# Substitutions in a minibinder against a polymerase beta nucleotidyltransferase domain

The target is a bacterial polymerase beta nucleotidyltransferase domain-containing protein.

Target sequence: MKKVLLKVIKDVLDTHPDVIFAYLFGSFLESDRFRDVDIGIYIKQDKNPYVISSELKERISRNPEISGKFSADFFDIQILNEAPFYVIGRIMKEGFLVIDKDPDLRKDLVEKVSLKYRECAGILKETI

Starting minibinder sequence: SRALYREARRSLEYGFGNALESIVDFAKRRGPSPETKLIVRLLFQLVRELFDRLFDRVDRYFDSQ

Here is the predicted structure of the unmutated complex.
Amino acid sequence: MKKVLLKVIKDVLDTHPDVIFAYLFGSFLESDRFRDVDIGIYIKQDKNPYVISSELKERISRNPEISGKFSADFFDIQILNEAPFYVIGRIMKEGFLVIDKDPDLRKDLVEKVSLKYRECAGILKETI
Amino acid sequence: SRALYREARRSLEYGFGNALESIVDFAKRRGPSPETKLIVRLLFQLVRELFDRLFDRVDRYFDSQ
Repeated sequence: MKKVLLKVIKDVLDTHPDVIFAYLFGSFLESDRFRDVDIGIYIKQDKNPYVISSELKERISRNPEISGKFSADFFDIQILNEAPFYVIGRIMKEGFLVIDKDPDLRKDLVEKVSLKYRECAGILKETI
Repeated sequence: SRALYREARRSLEYGFGNALESIVDFAKRRGPSPETKLIVRLLFQLVRELFDRLFDRVDRYFDSQ
């Protein structure tokens, strides 16, 4: 069941034109007894994150291969575009990259987040 | 419920992340000085202590269900 769910998630994310890259994280990665699926997505600029999140949950939950087994509320989508660097960094470190439609953009974000982590660490060392 | 628990923890994670970003931005705007370094240290310690307590309180509340 977990493999089928992953395939459905990948297919829905891949075909959505506004999704650029996405990670799975949380209990879905850690256990076969997961109670929810956490998805972090990066979307195109100037798009409505609430509309996209709702569309993705509906498309996943209504996919014929899993229809009736997982409601839309089973999926927790976090939009990464405006998330704090701490949140993005944790998702990227602990998560599993499921799709990446623009590797250069994602690599630039990884570098930006990594720089923020290093700046925070450097500032803390100097204040001791 | 599990949904409420997840929402509470996510709110705290975002709050902590935003606080860290604010401290870093403050330090960058002020530049290095003994006063700025002291304030940054105090803010970071307070933010860590506060959010550690908030995470523990949320966890204990939902564990007692």

Every structure and outcome here comes from computational prediction rather than laboratory measurement.

## Round 1: Arg10Thr

When Arg10Thr is introduced into the starting design, predicted binding is essentially unchanged. Arg10, in the binder's first helix, forms a salt bridge with target Asp76 and lies against target Gln78. The short, neutral threonine only grazes them, which suggests that this bridge is dispensable. The starting sequence remains the working design.

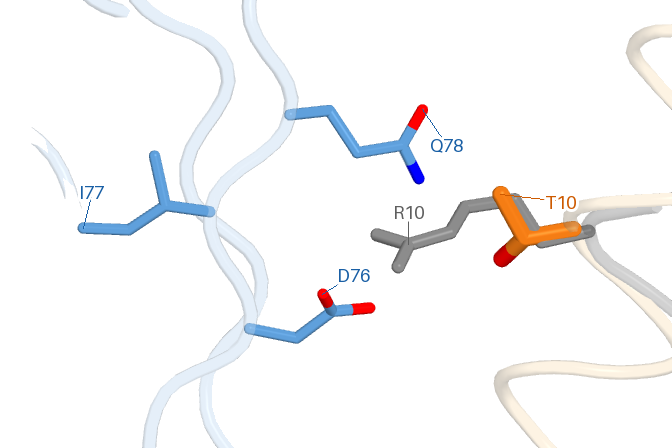
Arg10Thr beside target Asp76, Ile77 and Gln78, with the old side chain in gray, the new one in orange and target residues in blue. In every panel, a dashed line is a polar contact in that particular model; the text follows the consensus of the predictions, so the two can differ.

## Round 2: Glu13Ile + Phe44Tyr

Glu13Ile + Phe44Tyr leaves predicted binding about the same. In the first helix, Glu13 gives up its salt bridge to target Arg90, and isoleucine merely brushes target Tyr86 and Val87. In the second helix, tyrosine preserves the aromatic contact that Phe44 makes with target Leu124. Neither substitution is kept.

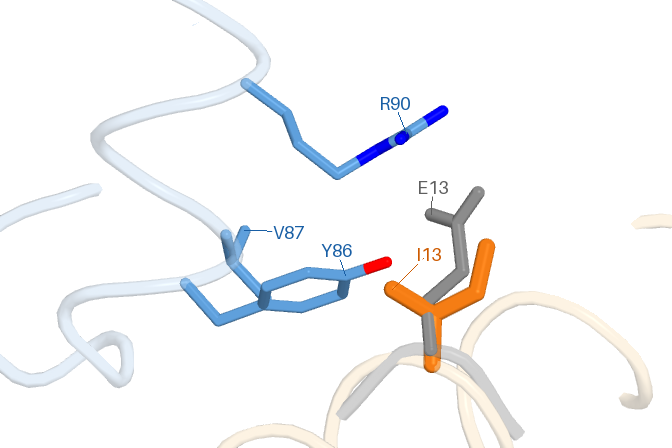
Glu13Ile beside target Tyr86, Val87 and Arg90.

## Round 3: Tyr14Gln

With Tyr14Gln, predicted binding goes down. Tyr14, in the first helix, hydrogen-bonds to target Gln78 and covers a nonpolar patch formed by target Ala83, Pro84 and Val87. The variant yields no reliable model of the complex, so its contacts are unknown, but a flexible, polar glutamine is plausibly a poor cover for that patch. Tyr14 stays.

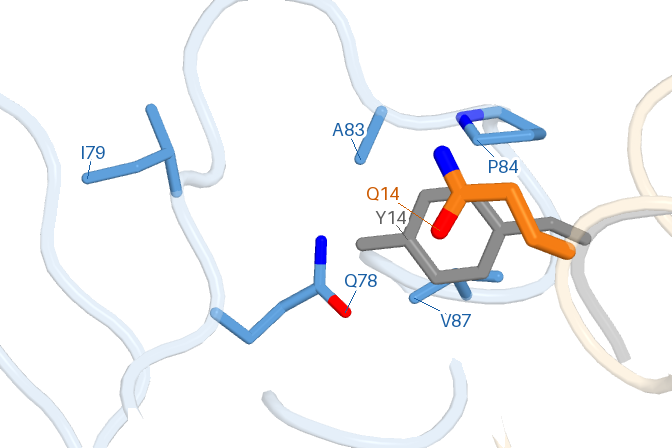
Tyr14Gln near target Gln78, Ala83, Pro84 and Val87.

## Round 4: Arg48Phe

When Arg48Phe enters the working design, predicted binding improves. Arg48, in the second helix, has no consistent contact with the target. Phenylalanine reaches target Leu124, joining binder Phe44 one helical turn away. The likely benefit is fuller burial of the leucine, a job better suited to a nonpolar ring than to a charged side chain. Arg48Phe is carried forward.

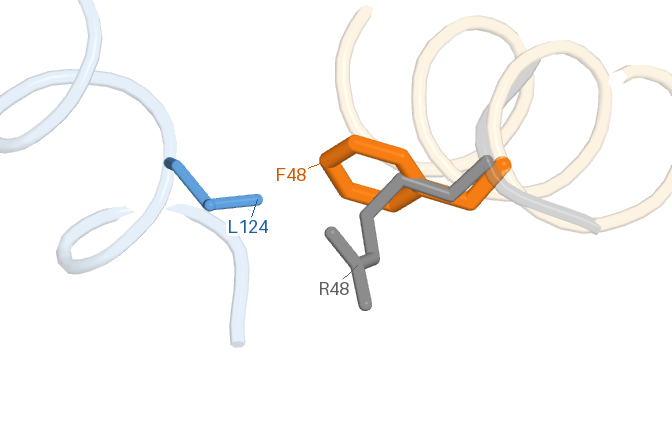
Arg48Phe beside target Leu124.

## Round 5: Glu13Leu + Arg41Gln

Glu13Leu + Arg41Gln weakens predicted binding. Leu13 trades the salt bridge to target Arg90 for nonpolar contact with target Tyr86 and Val87. In the second helix, Gln41 touches target Thr127 as arginine does and adds a hydrogen bond to its backbone.

The contacts do not readily explain the decline, since the same bridge disappears in round 2 without a net penalty. Neither substitution can be singled out, and both are dropped.

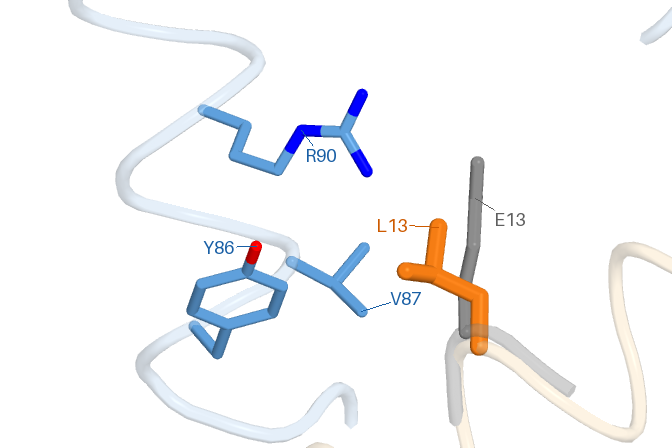
Glu13Leu beside target Tyr86, Val87 and Arg90.

## Round 6: Glu13Arg + Ala27Gly

For Glu13Arg + Ala27Gly, predicted binding falls sharply. The complex cannot be modelled with confidence, so only the original contacts offer clues. Arginine would put a positive charge where Glu13 pairs with target Arg90. Glycine removes the methyl group that Ala27 rests against target Ile123, and may also loosen the first helix. Either could contribute, and the pair is discarded.

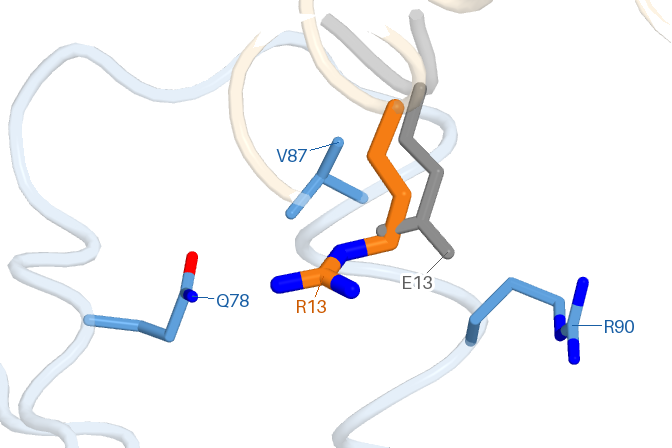
Glu13Arg near target Gln78, Val87 and Arg90.

## Round 7: Tyr14Phe

When Tyr14Phe is introduced, predicted binding hardly changes. Removing the hydroxyl eliminates the hydrogen bond to target Gln78, but the ring still touches that residue and target Ala83, Pro84 and Val87. Set beside the glutamine of round 3, this suggests that the ring matters more than the hydrogen bond. The working design retains tyrosine.

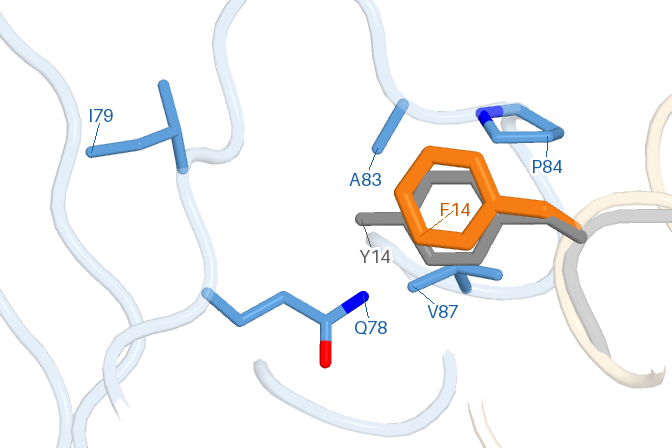
Tyr14Phe beside target Gln78, Ala83, Pro84 and Val87.

## Round 8: Arg2Tyr + Asn18Phe

Arg2Tyr + Asn18Phe strengthens predicted binding. Near the start of the first helix, Arg2 hydrogen-bonds to the backbone of target Arg35, but also brings two positive charges together. Tyrosine removes that pairing, lies against target Arg35 and Asp36, and hydrogen-bonds to the aspartate. Farther along, Asn18 scarcely reaches target Pro84, whereas phenylalanine settles against it, a favorable arrangement for aromatic and proline rings.

Elsewhere, binder Glu13 gains contact with target Tyr86 and Val87, and binder Arg41 hydrogen-bonds to the backbone of target Thr127. Reduced repulsion and better packing may both help, although their shares cannot be separated. Both substitutions are kept.

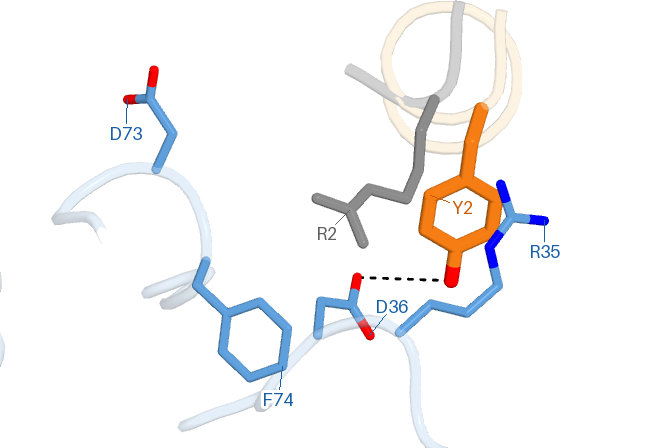
Arg2Tyr near target Arg35, Asp36, Asp73 and Phe74.

## Round 9: Gly17Ile + Lys37Asn

With Gly17Ile + Lys37Asn, predicted binding drops steeply. Gly17, in the first helix, makes only glancing contact with target Pro84 and Tyr86, while isoleucine presses against both. In the second helix, asparagine loses the marginal contact of Lys37 with target Glu126 and Thr127.

The binder shifts on the target, forming some new contacts but separating Tyr2 from target Asp36 and Glu13 from target Tyr86 and Val87. One inference is that position 17 lacks room for a branched side chain, though Lys37Asn may contribute. Neither is retained.

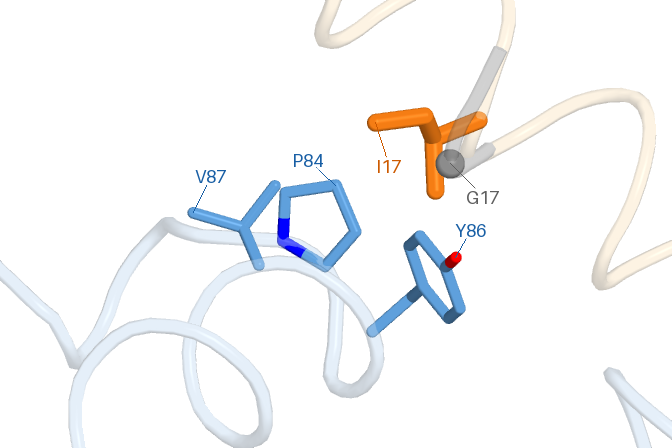
Gly17Ile beside target Pro84, Tyr86 and Val87.

## Round 10: Ala27Met + Arg41Asp

When Ala27Met + Arg41Asp is introduced, predicted binding is greatly weakened. Methionine touches target Ile123, as alanine already does. The short, acidic Asp41 loses both the packing and the backbone hydrogen bond that arginine provides at target Thr127, and only skims target Leu124.

Despite new contacts elsewhere, binder Val40 leaves target Thr127 and binder Phe48 leaves target Leu124. The second helix appears to lose its seating, whether through the aspartate, the bulkier methionine or both. The working design is unchanged.

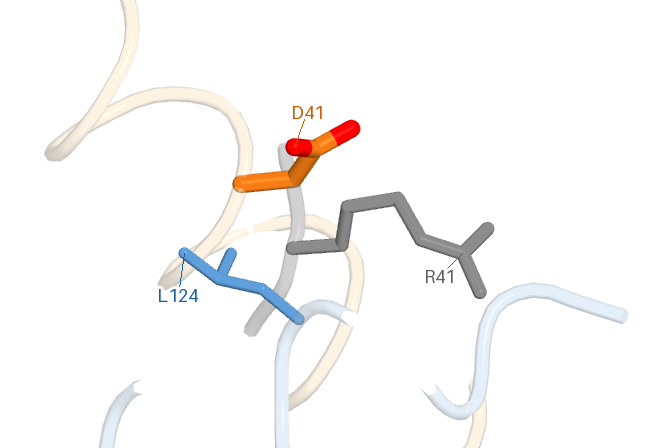
Arg41Asp near target Leu124, with the old binder superimposed on the new pose.

## Round 11: Arg6Lys + Tyr14Trp

Arg6Lys + Tyr14Trp improves predicted binding. In the first helix, Arg6 forms salt bridges with target Asp36 and Asp76; lysine pairs with target Asp36 and Asp38 instead, keeping a positive charge at this acidic cluster. Tryptophan preserves the hydrogen bond to target Gln78 and the coverage of Ala83, Pro84 and Val87, and extends to target Glu82.

The broader ring and the rearranged salt bridges are both plausible sources of the gain. It comes even though binder Tyr2 loses its hydrogen bond to target Asp36 and binder Glu13 withdraws from target Tyr86 and Val87. Both substitutions join the working design.

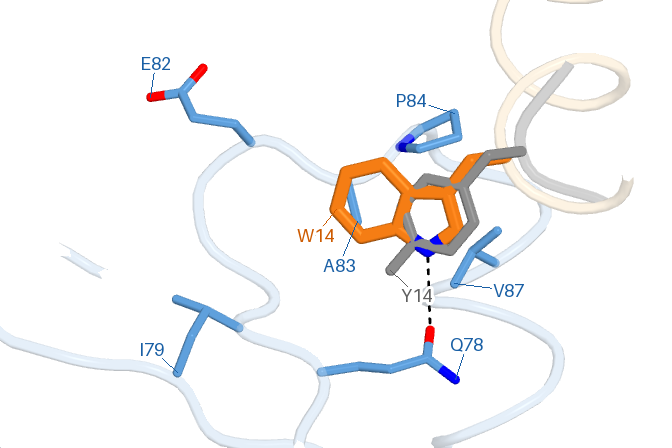
Tyr14Trp beside target Gln78, Glu82, Ala83, Pro84 and Val87.

## Round 12: Phe18Trp

With Phe18Trp, predicted binding holds steady. The larger ring keeps the contact with target Pro84 and adds target Ala83, while binder Glu21 gains a salt bridge to target Lys116. These additions bring no clear benefit, perhaps because phenylalanine already covers the useful surface. Phe18 stays.

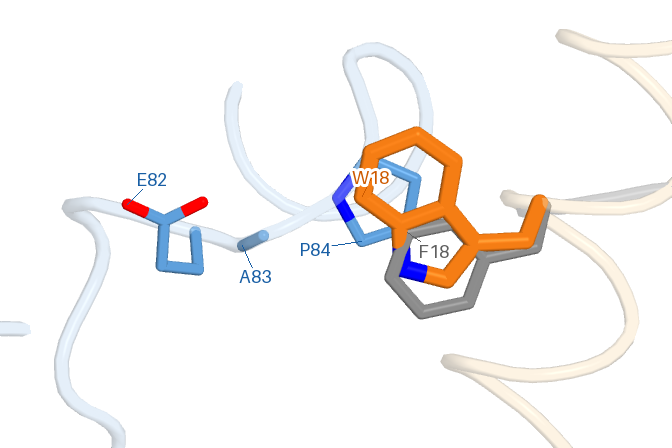
Phe18Trp beside target Glu82, Ala83 and Pro84.

## Round 13: Trp14Phe + Ala27Leu

When Trp14Phe + Ala27Leu enters the working design, predicted binding becomes much weaker. Phe14 still covers target Ala83, Pro84 and Val87, but loses the hydrogen bond to Gln78 and the contact with Glu82. Leu27 meets target Ile123 in place of alanine, and the surrounding contacts rearrange: binder Val24 leaves Ile123, binder Asp25 loses its bridge to target Lys116, and binder Arg41 leaves target Thr127.

Phenylalanine substitutes well for tyrosine in round 7, so crowding at position 27 is a reasonable suspect, but giving up tryptophan may also be costly. Both substitutions are dropped.

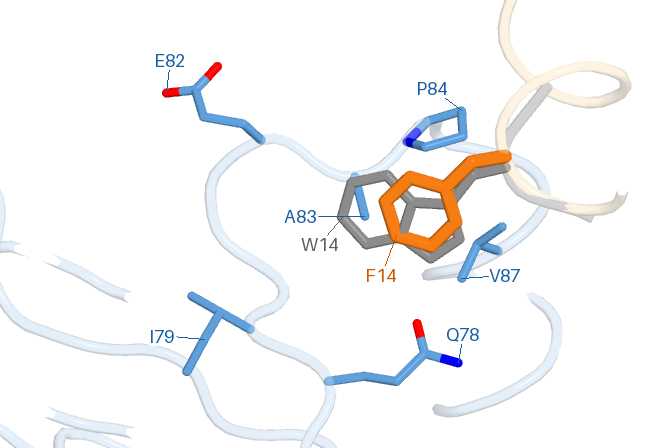
Trp14Phe beside target Gln78, Glu82, Ala83, Pro84 and Val87.

## Round 14: Leu20Tyr + Phe44Trp

Leu20Tyr + Phe44Trp greatly weakens predicted binding. In the first helix, Leu20 touches target Tyr86, and tyrosine extends to target Phe85 and Cys120 as well. Phe44 lies across target Cys120, Ile123 and Leu124, but tryptophan retains only Leu124, which binder Phe48 no longer reaches. The enlarged side chains may overfill the space along this target helix. The pair is not kept.

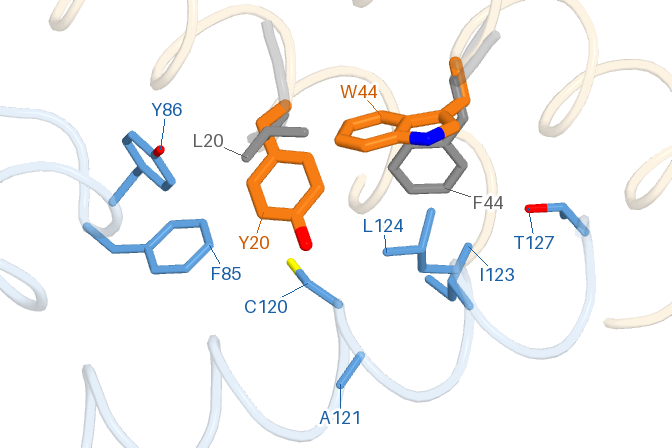
Leu20Tyr + Phe44Trp near target Phe85, Tyr86, Cys120, Ile123 and Leu124.

## Round 15: Arg10Thr + Phe18Tyr

For Arg10Thr + Phe18Tyr, predicted binding stays put. Thr10 touches target Gln78 but gives up the salt bridge to target Asp76, which binder Lys6 now engages. Tyr18 remains against target Pro84 and adds a hydrogen bond to the backbone of target Glu82, while binder Asp25 loses its bridge to target Lys116. As in round 1, Arg10 appears replaceable, and the new hydrogen bond brings no evident advantage. Neither substitution is carried forward.

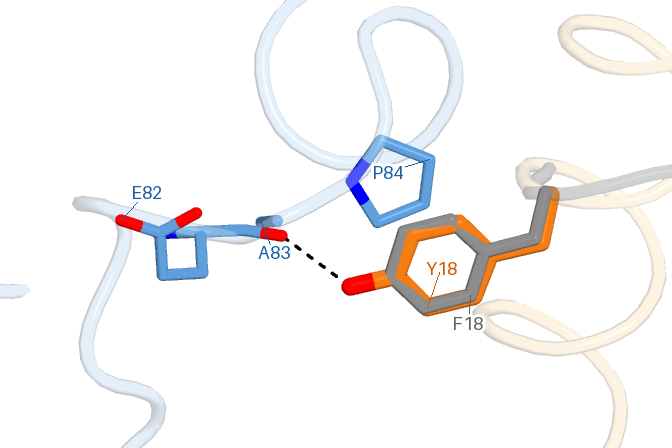
Phe18Tyr beside target Glu82, Ala83 and Pro84.

## Round 16: Lys6Asn + Phe44Leu

When Lys6Asn + Phe44Leu is introduced, predicted binding declines sharply. Neutral Asn6 offers a hydrogen bond to target Asp36 in place of lysine's salt bridges to Asp36 and Asp38, and binder Tyr2 loses contact with Asp36. The smaller Leu44 reaches target Leu124 but no longer Cys120 or Ile123. Lost charge pairing and lost nonpolar coverage could each account for the decline. Both substitutions are discarded.

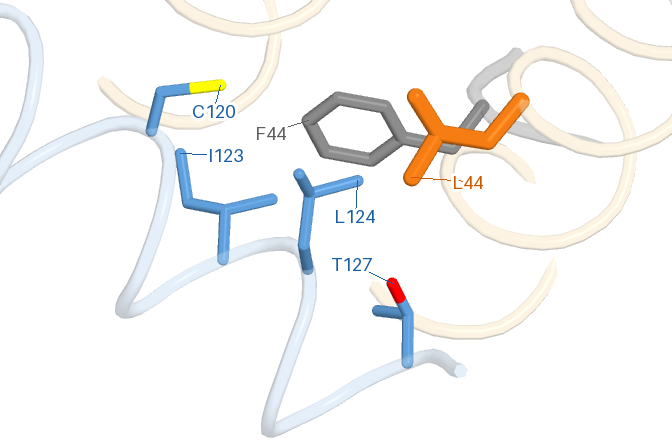
Phe44Leu near target Cys120, Ile123, Leu124 and Thr127.

## The final design and what the predictions favor

The best design overall is the one from round 11, carrying Arg2Tyr + Arg6Lys + Tyr14Trp + Asn18Phe + Arg48Phe. Its predicted binding is far better than that of the starting design, and its interface is modelled with confidence.

Final sequence: SYALYKEARRSLEWGFGFALESIVDFAKRRGPSPETKLIVRLLFQLVFELFDRLFDRVDRYFDSQ

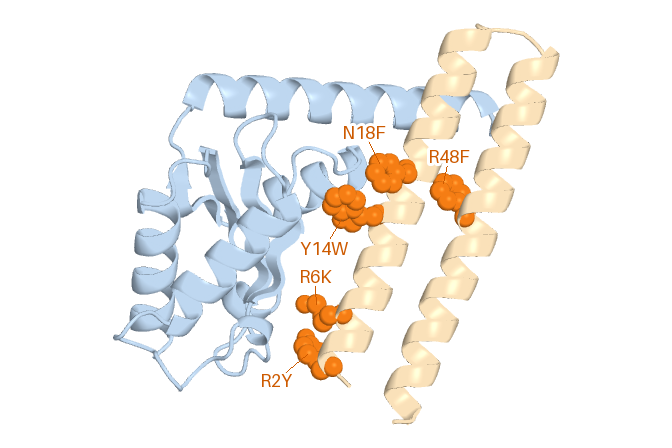
The final complex, with the target in pale blue, the binder in pale orange and side chains that differ from the start as orange spheres.

The predictions favor aromatic coverage of two nonpolar regions. Over target Ala83, Pro84 and Val87, binder position 14 suits an aromatic ring, with tryptophan in the best design, while phenylalanine, tyrosine and tryptophan serve about equally at position 18. Along target Cys120, Ile123 and Leu124, phenylalanine is favored at binder position 44, where tyrosine also appears tolerated, and at position 48, the one individually demonstrated source of a predicted gain.

Among polar contacts, the favored arrangement places a positive residue at binder position 6 against target Asp36 and Asp38, a neutral tyrosine at position 2 beside target Arg35, and arginine at position 41 against target Thr127. The salt bridge from binder Arg10 appears optional. Binder Glu13, Asp25 and Lys28 complement target Arg90, Lys116 and Glu119, although none is tested alone.

The predictions disfavor glutamine in place of the ring at binder position 14. More tentatively, because the evidence comes from paired substitutions, they argue against added bulk at Gly17 or Leu20, replacement of Ala27, a positive charge at position 13, an acidic residue at position 41, and leucine or tryptophan at position 44. Larger side chains appear useful where they cover exposed nonpolar surface without displacing their neighbors.